Researcher: The target is a DNA alkylation repair enzyme from Actinomycetes, possibly just one domain of it: MTNSTQEIQQDLEDLSGHTILAVNEKHGDDHSVNLTKLRAVAKQLKKNHPLALELWATGDSNARLLALLIARTKEFSATELDTMLRESRTPKVRDWLVNYHVKNPRTLSSCAGTGSGRWTRM

The starting nanobody, numbered sequentially along its chain, is: QVQLAESGGGLVQPGGSLRLSCSASGGDFSFSLMGWYRQAPGKQRELVASILSKTTGLTNYADSVKGRFTISRDNVEKRVYLEMNNLKPEDTAVYYCNANRGDDEYWGQGTQVTVSS

The predicted pose of the binder on its target:
Amino acid sequence: MTNSTQEIQQDLEDLSGHTILAVNEKHGDDHSVNLTKLRAVAKQLKKNHPLALELWATGDSNARLLALLIARTKEFSATELDTMLRESRTPKVRDWLVNYHVKNPRTLSSCAGTGSGRWTRM
Amino acid sequence: QVQLAESGGGLVQPGGSLRLSCSASGGDFSFSLMGWYRQAPGKQRELVASILSKTTGLTNYADSVKGRFTISRDNVEKRVYLEMNNLKPEDTAVYYCNANRGDDEYWGQGTQVTVSS
């Protein structure tokens, strides 16, 4: 692994704001980067699935939201998506995981057969 | 209290080059997402280029400037630059520096770039 994950986290920290955090906390979320700015960062990173998995593994909600923007849906296994869904602890992270990757059609592979009923309770 | 200052604009012939510079005053230089926008008369402001401060080598460019413009950041001098090569009349605009930190977004007052024969 390069230092890219650490550099990205520093950029996310510099974009973190108290006002946006306070708003998000009222909804049960804990990310502190404005989502428009987060999407701008994702655009510069482009799709990068290995980096997405590294960012998700940090456990930080800013990094996890960024991971979901740069991940390639076709590269997730059904087991990975189920694990990530169970690891999701905040509404926004869970919503993006579901809407961007769990609900998207995939080729005939595994995603259609896992976990769909359980995530709907969120 | 934080102010961004652009410099390096001017009048240049088609095919020429300019280098824009942006620096901050009135605070520390801890911006993460920085960039250049431009606005021509009668048009909406558009992104030209952007760069992250910590993540090395990541830049974004408008399609109309790819291969001709280069954004860079100097962490020692705490400046962001836009190298503009092979300039065309359609690059004529006021160029604005933009910087982001936390909840805040900052804009410079702009510098005029005019490409005319």
């Amino acid at each position: 692994m390069t230092n890219s994950t650490q550099e990205i986290q520093q950029d996310l920290e510099d974009l973190s704001g108290h006002t946006i955090l306070a708003v998000n906390e009222k909804h049960g979320d804990d990310h502190s980067v404005n989502l428009t700015k987060l999407r701008a960062v994702a655009k510069q990173l482009k799709k990068n699935h290995p980096l997405a998995l590294e960012l998700w593994a940090t456990g930080d909600s800013n990094a996890r939201l960024l991971a979901l923007l740069i991940a390639r849906t076709k590269e997730f296994s059904a087991t990975e998506l189920d694990t990530m869904l169970r690891e999701s602890r905040t509404p926004k992270v869970r919503d993006w995981l579901v809407n961007y990757h769990v609900k998207n059609p995939r080729t005939l592979s595994s995603c259609a057969g896992t976990g769909s009923g359980r995530w709907t309770r969120m | 209290q934080v102010q961004l200052a652009e410099s390096g604009g001017g009048l240049v012939q088609p095919g020429g080059s300019l280098r824009l510079s942006c620096s901050a005053s009135g605070g520390d230089f801890s911006f993460s997402l920085m960039g250049w926008y431009r606005q021509a008369p009668g048009k909406q402001r558009e992104l030209v280029a952007s760069i992250l401060s910590k993540t090395t080598g990541l830049t974004n460019y408008a399609d109309s400037v790819k291969g001709r413009f280069t954004i860079s950041r100097d962490n020692v001098e705490k400046r962001v630059y836009l190298e503009m090569n092979n300039l065309k009349p359609e690059d004529t605009a006021v160029y604005y520096c933009n910087a982001n930190r936390g909840d805040d977004e900052y804009w410079g007052q702009g510098t005029q770039v005019t490409v005319s024969s």

Modeller: All structures and binding effects here are predictions, not measurements, and they may be mistaken.

Researcher: What does Leu52Tyr+Lys54Tyr do in the nanobody's CDR2?

Modeller: Leu52 rests against the target's Asp11, Val41 and Gln44. Lys54 lies along Glu7, Gln10 and Asp11 and forms a salt bridge with Asp14. The variant ranks far worse than the start, with no reliable docking. Two bulky rings may crowd the target's helices, but either mutation could be responsible.

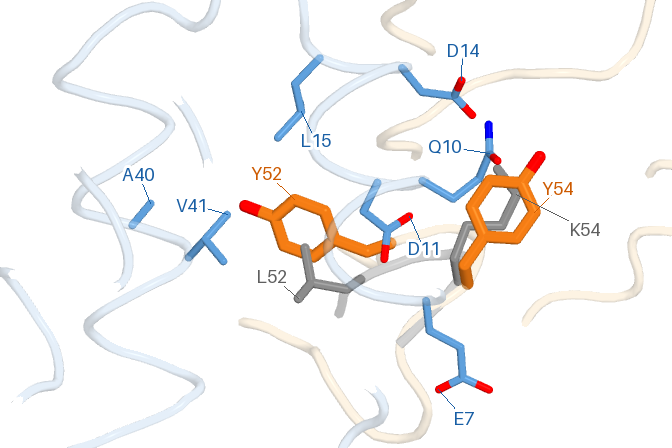
Leu52Tyr+Lys54Tyr near the target's Asp11, Asp14 and Val41, with old side chains gray, new ones orange and target residues blue. Each close-up shows one of several predicted models, with close polar atoms joined by dashes; the text follows the consensus of the predictions, so the two can differ.

Researcher: And Leu52Asn alone?

Modeller: This puts a similarly sized amide where leucine meets the target's Val41. It ranks far worse, and its placement is uncertain. The hydrophobic contact probably matters, and asparagine would shed water there with little in return.

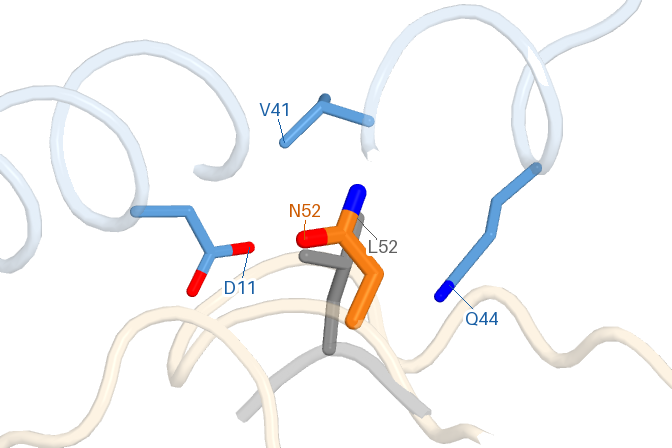
Leu52Asn laid onto the earlier design's pose, beside the target's Asp11, Val41 and Gln44.

Researcher: What about Ser53Ala+Gly102Ile?

Modeller: Both residues bond through their backbones: Ser53 in CDR2 to the target's Asp11, and Gly102 in CDR3 to Lys37 and the backbone of Asp14. The pair ranks far worse and yields no dependable complex. Isoleucine may obstruct glycine's close approach, though the two effects cannot be separated here.

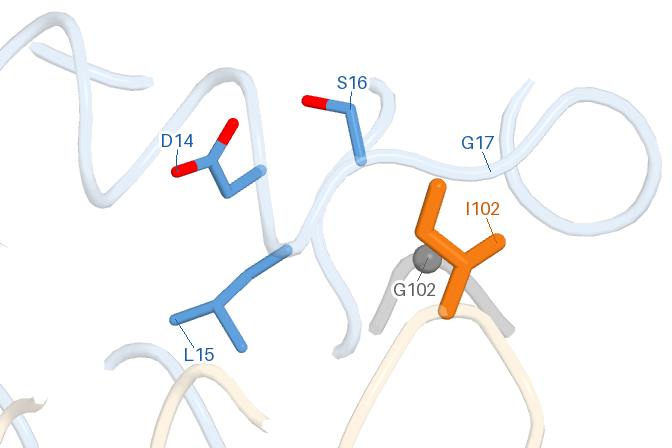
Gly102Ile beside the target's Asp14, Leu15, Ser16 and Gly17.

Researcher: How does Ser30Pro+Lys54His fare?

Modeller: Ser30 in CDR1 only grazes the target's Asp14, Lys54's salt-bridge partner. This variant ranks better and becomes the best design so far. Pro30 sits against Asp14, and His54 hydrogen-bonds to it while keeping lysine's other contacts, although the binder's Thr56 loses a bond to Glu7. Proline may stiffen the loop, but this variant cannot assign the credit.

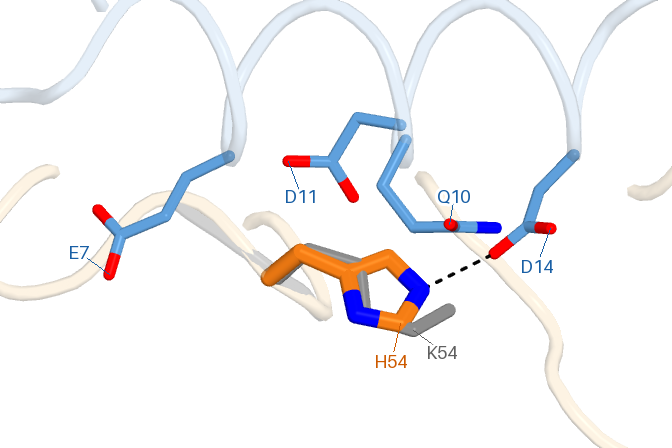
Lys54His among the target's Glu7, Gln10, Asp11 and Asp14.

Researcher: On that design, what happens with His54Tyr+Asp103Leu?

Modeller: His54 has that bond to the target's Asp14. Asp103 in CDR3 hydrogen-bonds to the backbone of His18, Thr19 and Ile20, and to Thr19's side chain. The ranking is far worse, with no trustworthy binding mode. Leucine cannot make the carboxylate's bonds, a plausible cause, though tyrosine may contribute too.

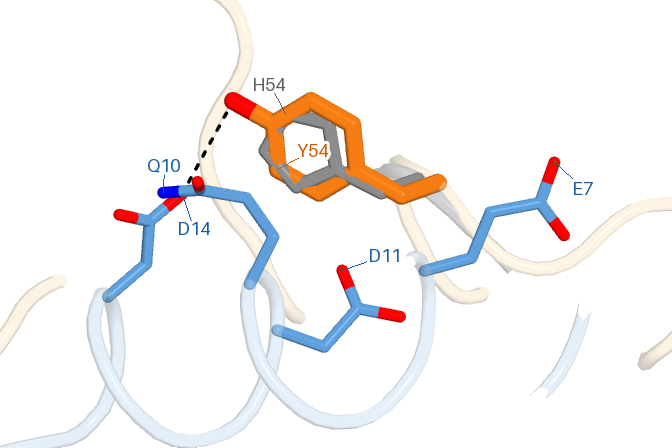
His54Tyr near the target's Glu7, Gln10, Asp11 and Asp14.

Researcher: What does Leu33Asp do in CDR1?

Modeller: Leu33 makes only glancing contact with the target's Leu15, Lys37, Ala40 and Gln44. Aspartate ranks far worse and leaves the docking unresolved. Despite the nearby lysine, this partly nonpolar patch is probably a costly place to bury a charge.

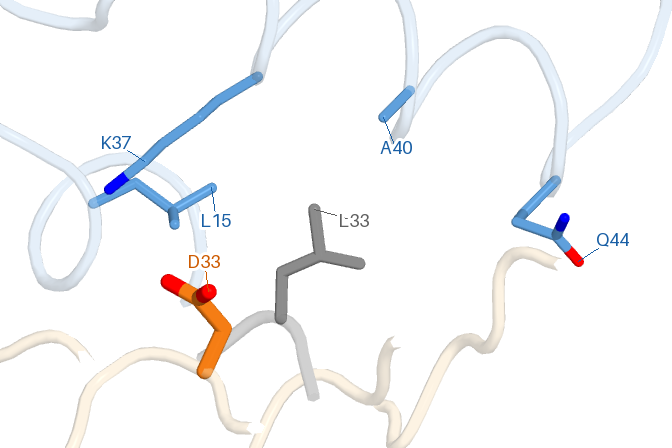
Leu33Asp facing the target's Leu15, Lys37, Ala40 and Gln44.

Researcher: And the uncharged Leu33Thr?

Modeller: It replaces the same light contacts with a shorter, polar side chain. This also ranks far worse, without a convincing complex, so charge cannot be the whole story. Leucine may fill space or support its loop more than its contacts suggest.

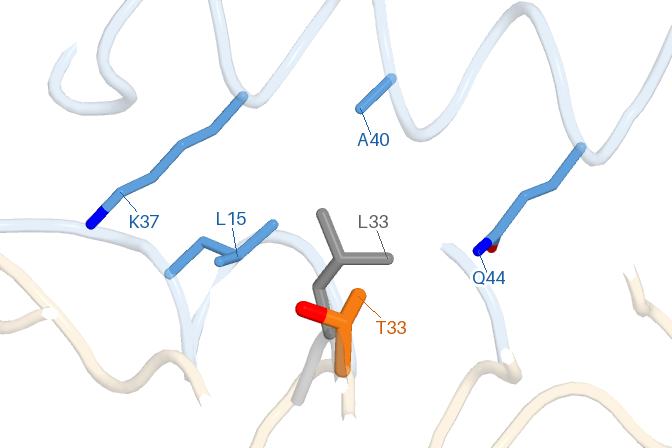
Leu33Thr near the target's Leu15, Lys37, Ala40 and Gln44.

Researcher: What about Ser32His, next door?

Modeller: Ser32 hydrogen-bonds to the side chain and backbone of the target's Asp11 and nestles against Asp14 and Leu15. With histidine the design ranks far worse and cannot be placed reliably. The ring is probably too large for this spot.

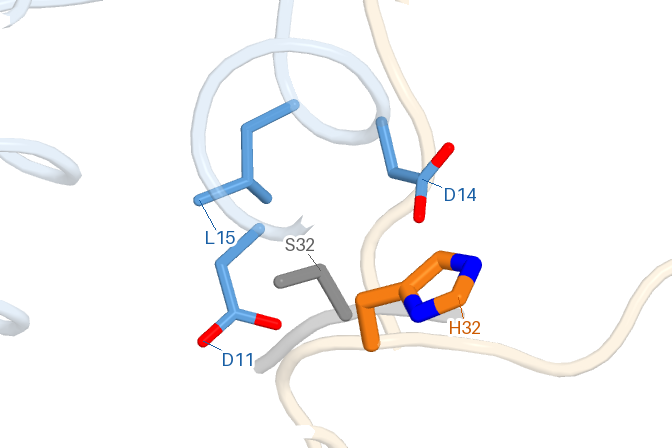
Ser32His beside the target's Asp11, Asp14 and Leu15.

Researcher: How does Leu58Glu+Asn100Tyr compare?

Modeller: Leu58 in CDR2 touches the target's Met1, Asn3 and Leu45, while Asn100 in CDR3 leans on Lys37. The combination ranks worse. Glu58 trades its packing for a salt bridge with Lys46, and Tyr100 still meets Lys37. The binder's Thr56 gains a backbone bond to Glu7, but its Asp104 loses one to Lys37. An exposed salt bridge may not repay the losses, though neither mutation is isolated.

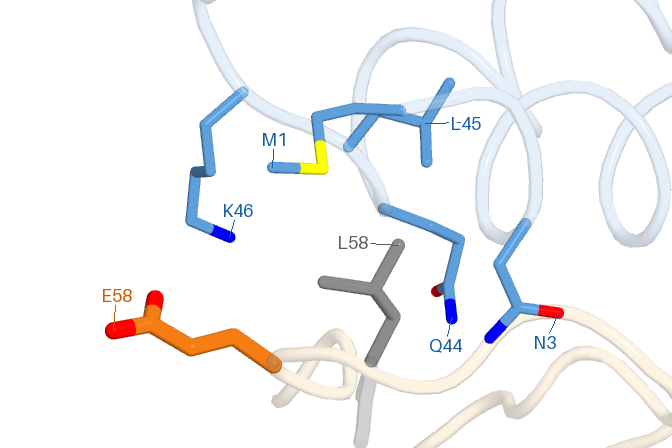
Leu58Glu near the target's Met1, Asn3, Leu45 and Lys46.

Researcher: What does Ile51Pro do?

Modeller: Ile51, at the start of CDR2, just brushes the target's Gln44. Proline ranks far worse, with no settled docking. So faint a contact explains little. More likely, proline disturbs the backbone leading into the loop.

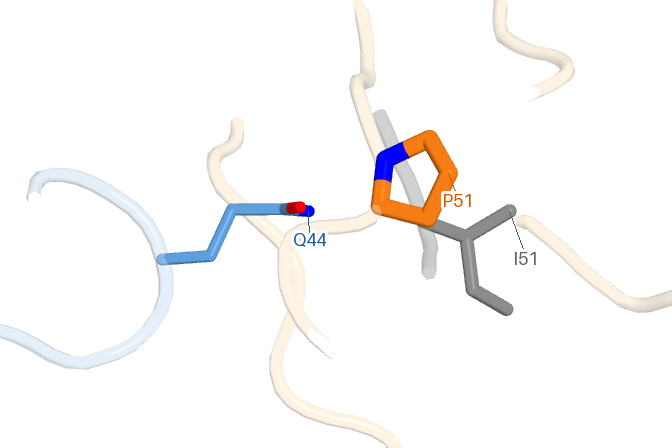
Ile51Pro laid onto the earlier design's pose, near the target's Gln44.

Researcher: Back at position 32, what about Ser32Leu?

Modeller: This removes the hydroxyl that bonds to the target's Asp11 and offers a hydrophobic neighbor to Leu15. It ranks far worse, and no credible complex emerges. As with histidine, bulk may be the problem, and leucine has no polar group for the nearby aspartates.

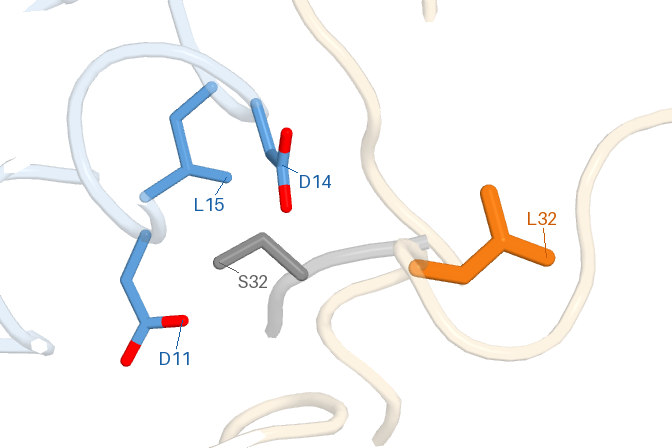
Ser32Leu near the target's Asp11, Asp14 and Leu15.

Researcher: And Gly102Val by itself?

Modeller: Gly102 makes those backbone bonds to the target's Asp14 and Lys37. Valine ranks far worse. It touches Ser16, but both bonds disappear. The binder's Asp103 gains contact with Ile20 while losing Gly17 and its bond to His18, and Ser32 loses a bond to Asp11. A branched side chain apparently displaces the loop, which would fit the isoleucine variant too.

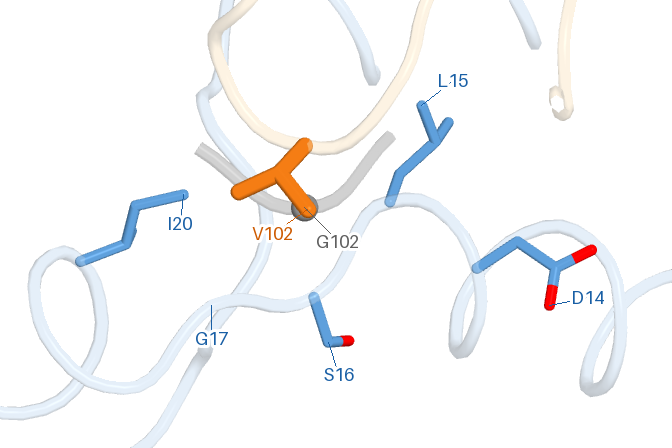
Gly102Val beside the target's Asp14, Ser16, Gly17 and Ile20.

Researcher: What happens with Asn100Leu?

Modeller: Asn100 rests on the target's Lys37. The mutation ranks worse. Leucine keeps that contact, and elsewhere the binder gains packing on Ala40 and bonds to Gln10 and Gln44. However, its Ser32 loses a bond to Asp11, and its Leu52 leaves Val41. The interface seems to shift at the expense of more valuable contacts.

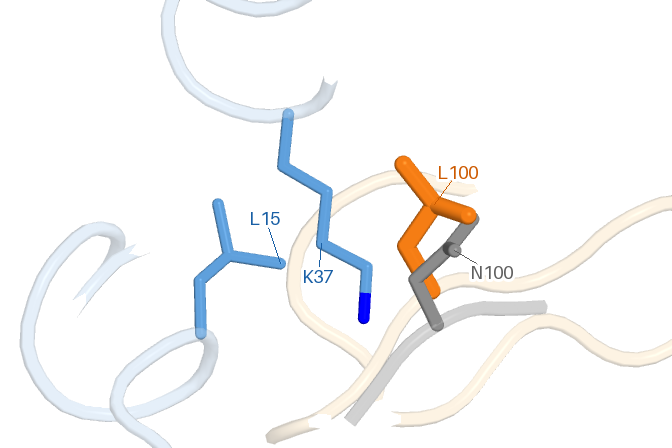
Asn100Leu near the target's Leu15 and Lys37.

Researcher: How about Leu58Val?

Modeller: Leu58 reaches the target's Met1, Asn3 and Leu45. The shorter residue ranks better, giving a new best design so far. Val58 touches only Leu45, while the binder's Leu33 settles against Gln44 and its Thr55 gains a bond to Glu7's backbone. A compact hydrophobic side chain may let its neighbors seat better.

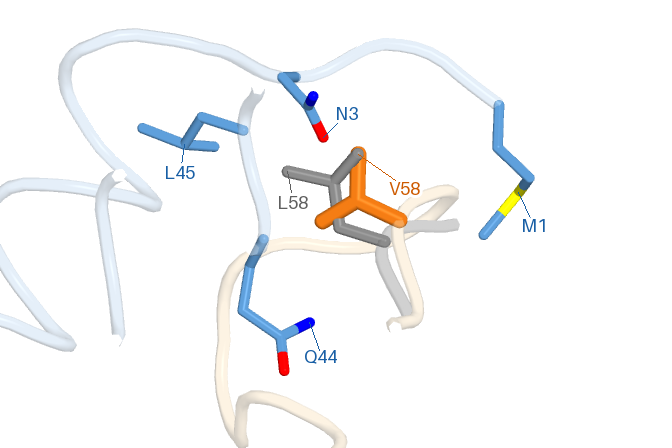
Leu58Val near the target's Met1, Asn3, Gln44 and Leu45.

Researcher: With Val58 kept, what does Thr55Gly do?

Modeller: Thr55 in CDR2 touches the target's Asn3 and Ile8, and hydrogen-bonds to Asp11 and the backbone of Glu7 and Ile8. Glycine ranks worse. Only the backbone bond to Asp11 survives, and the binder's Leu33 leaves Gln44. Threonine probably suits this helix because it offers both a hydroxyl for bonding and a methyl for packing.

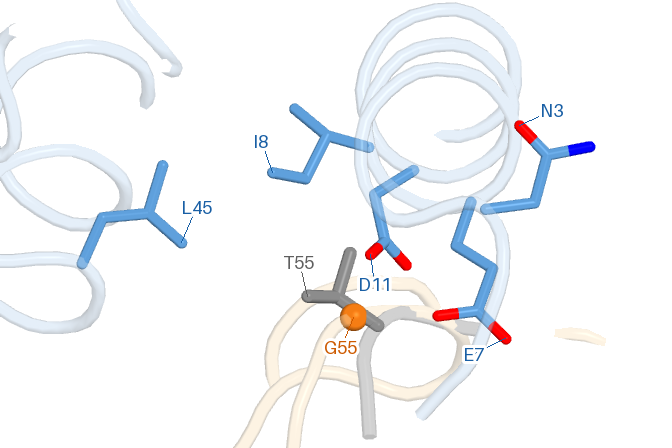
Thr55Gly beside the target's Asn3, Glu7, Ile8 and Asp11.

Researcher: What if His54Lys restores the original residue?

Modeller: His54 lies along the target's Glu7, Gln10 and Asp11 and bonds to Asp14. The ranking is about the same, and histidine stays. Lysine recovers the salt bridge, and the binder's Ser53 and Thr56 gain bonds, while Ser32 loses contact with Asp14 and Thr55 its bond to Glu7. Either residue seems adequate, hinting that Pro30 drove the earlier gain.

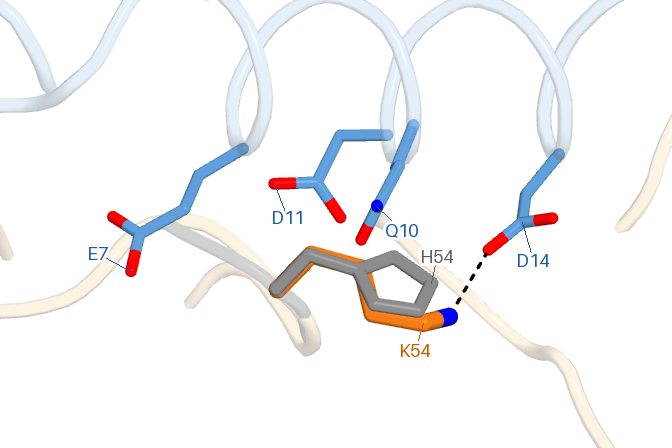
His54Lys among the target's Glu7, Gln10, Asp11 and Asp14.

Researcher: What does Ser32Lys do?

Modeller: It puts a positive charge where serine sits against the target's Asp11, Asp14 and Leu15. The variant ranks far worse, with its docking in doubt. The charges look complementary, but the long side chain probably has no room.

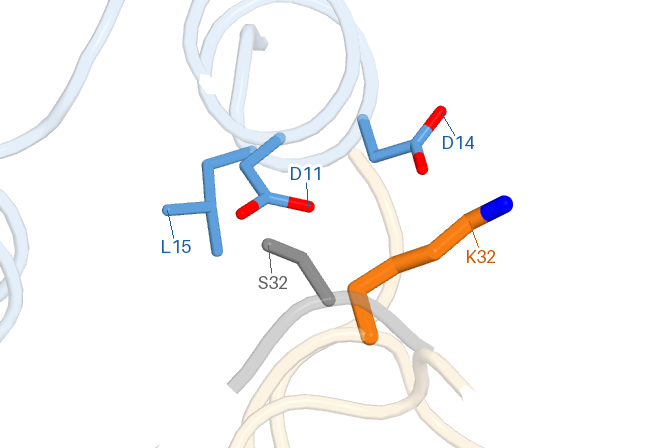
Ser32Lys near the target's Asp11, Asp14 and Leu15.

Researcher: And Leu33Tyr?

Modeller: In the best design so far, Leu33 rests against the target's Gln44. Tyrosine ranks far worse. It touches both Ala40 and Gln44, while the binder's Thr55 loses its bond to Glu7's backbone. Those changes hardly explain so large a drop, though all three replacements suggest a need for leucine's size and nonpolar character.

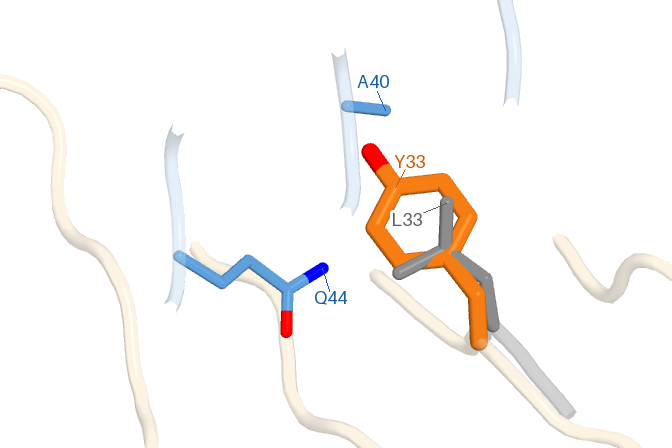
Leu33Tyr beside the target's Ala40 and Gln44.

Researcher: How does Ser32Asp fare?

Modeller: Serine bonds to the target's Asp11 and touches Asp14 and Leu15. Aspartate ranks better and is carried forward. It keeps the packing but loses the hydrogen bonds, and sits close to the like charges of Asp11 and Asp14. The binder's Leu33 moves from Gln44 onto Leu15, Lys37 and Ala40, and Thr55 loses its bond to Glu7. A short side chain and a better-seated Leu33 may outweigh the repulsion, but the contacts do not fully explain the gain.

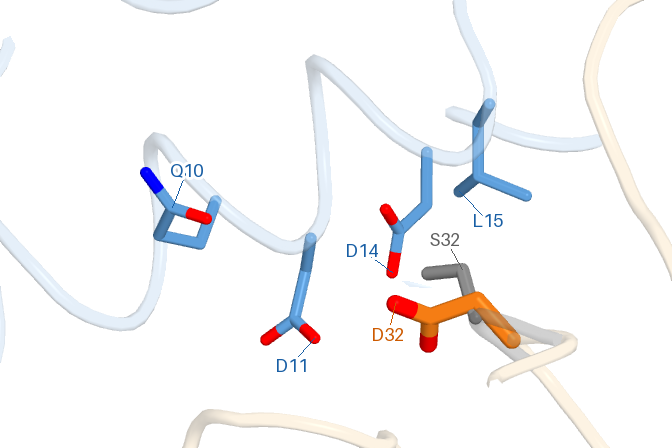
Ser32Asp near the target's Gln10, Asp11, Asp14 and Leu15.

Researcher: Which design is best overall?

Modeller: The one carrying Ser30Pro+Ser32Asp+Lys54His+Leu58Val. It ranks far better than the start, and its interface is predicted with confidence: QVQLAESGGGLVQPGGSLRLSCSASGGDFPFDLMGWYRQAPGKQRELVASILSHTTGVTNYADSVKGRFTISRDNVEKRVYLEMNNLKPEDTAVYYCNANRGDDEYWGQGTQVTVSS

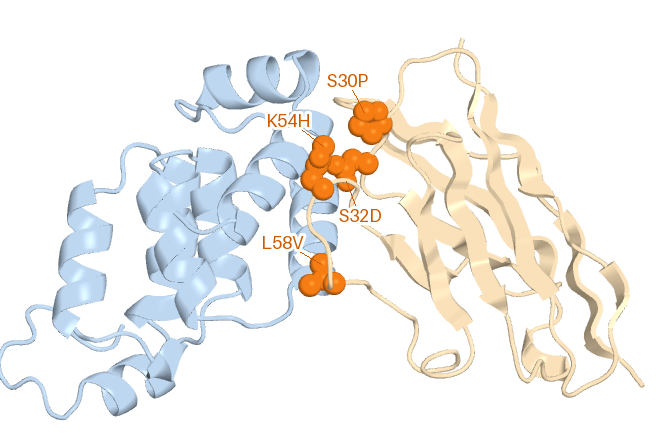
The final complex, with the target pale blue, the binder pale orange and the side chains that differ from the start as orange spheres.

Researcher: What does this target want from a binder?

Modeller: The predictions favor a close fit against two helical stretches, around the target's Asp11 and Asp14 and from Lys37 to Leu45. Along the first, the binder needs Thr55's hydroxyl and methyl, histidine or lysine at 54, and a short polar residue at 32. Aspartate ranks best there, although its acidic neighbors warrant caution. Pro30 probably helps.

Toward the second stretch, they favor leucine at 33 and 52, a compact valine at 58, and asparagine at 100, which hydrogen-bonds to the target's Lys37 in the final model. In CDR3, Gly102 allows backbone bonding, and Asp103 appears to anchor the target's backbone from His18 to Ile20, though it is never changed alone.

The changes to avoid are bulk at binder positions 32 and 102, polar or aromatic replacements for leucines 33 and 52, proline at 51, and removing Thr55's side chain. In these predictions, fit matters more than simply pairing opposite charges.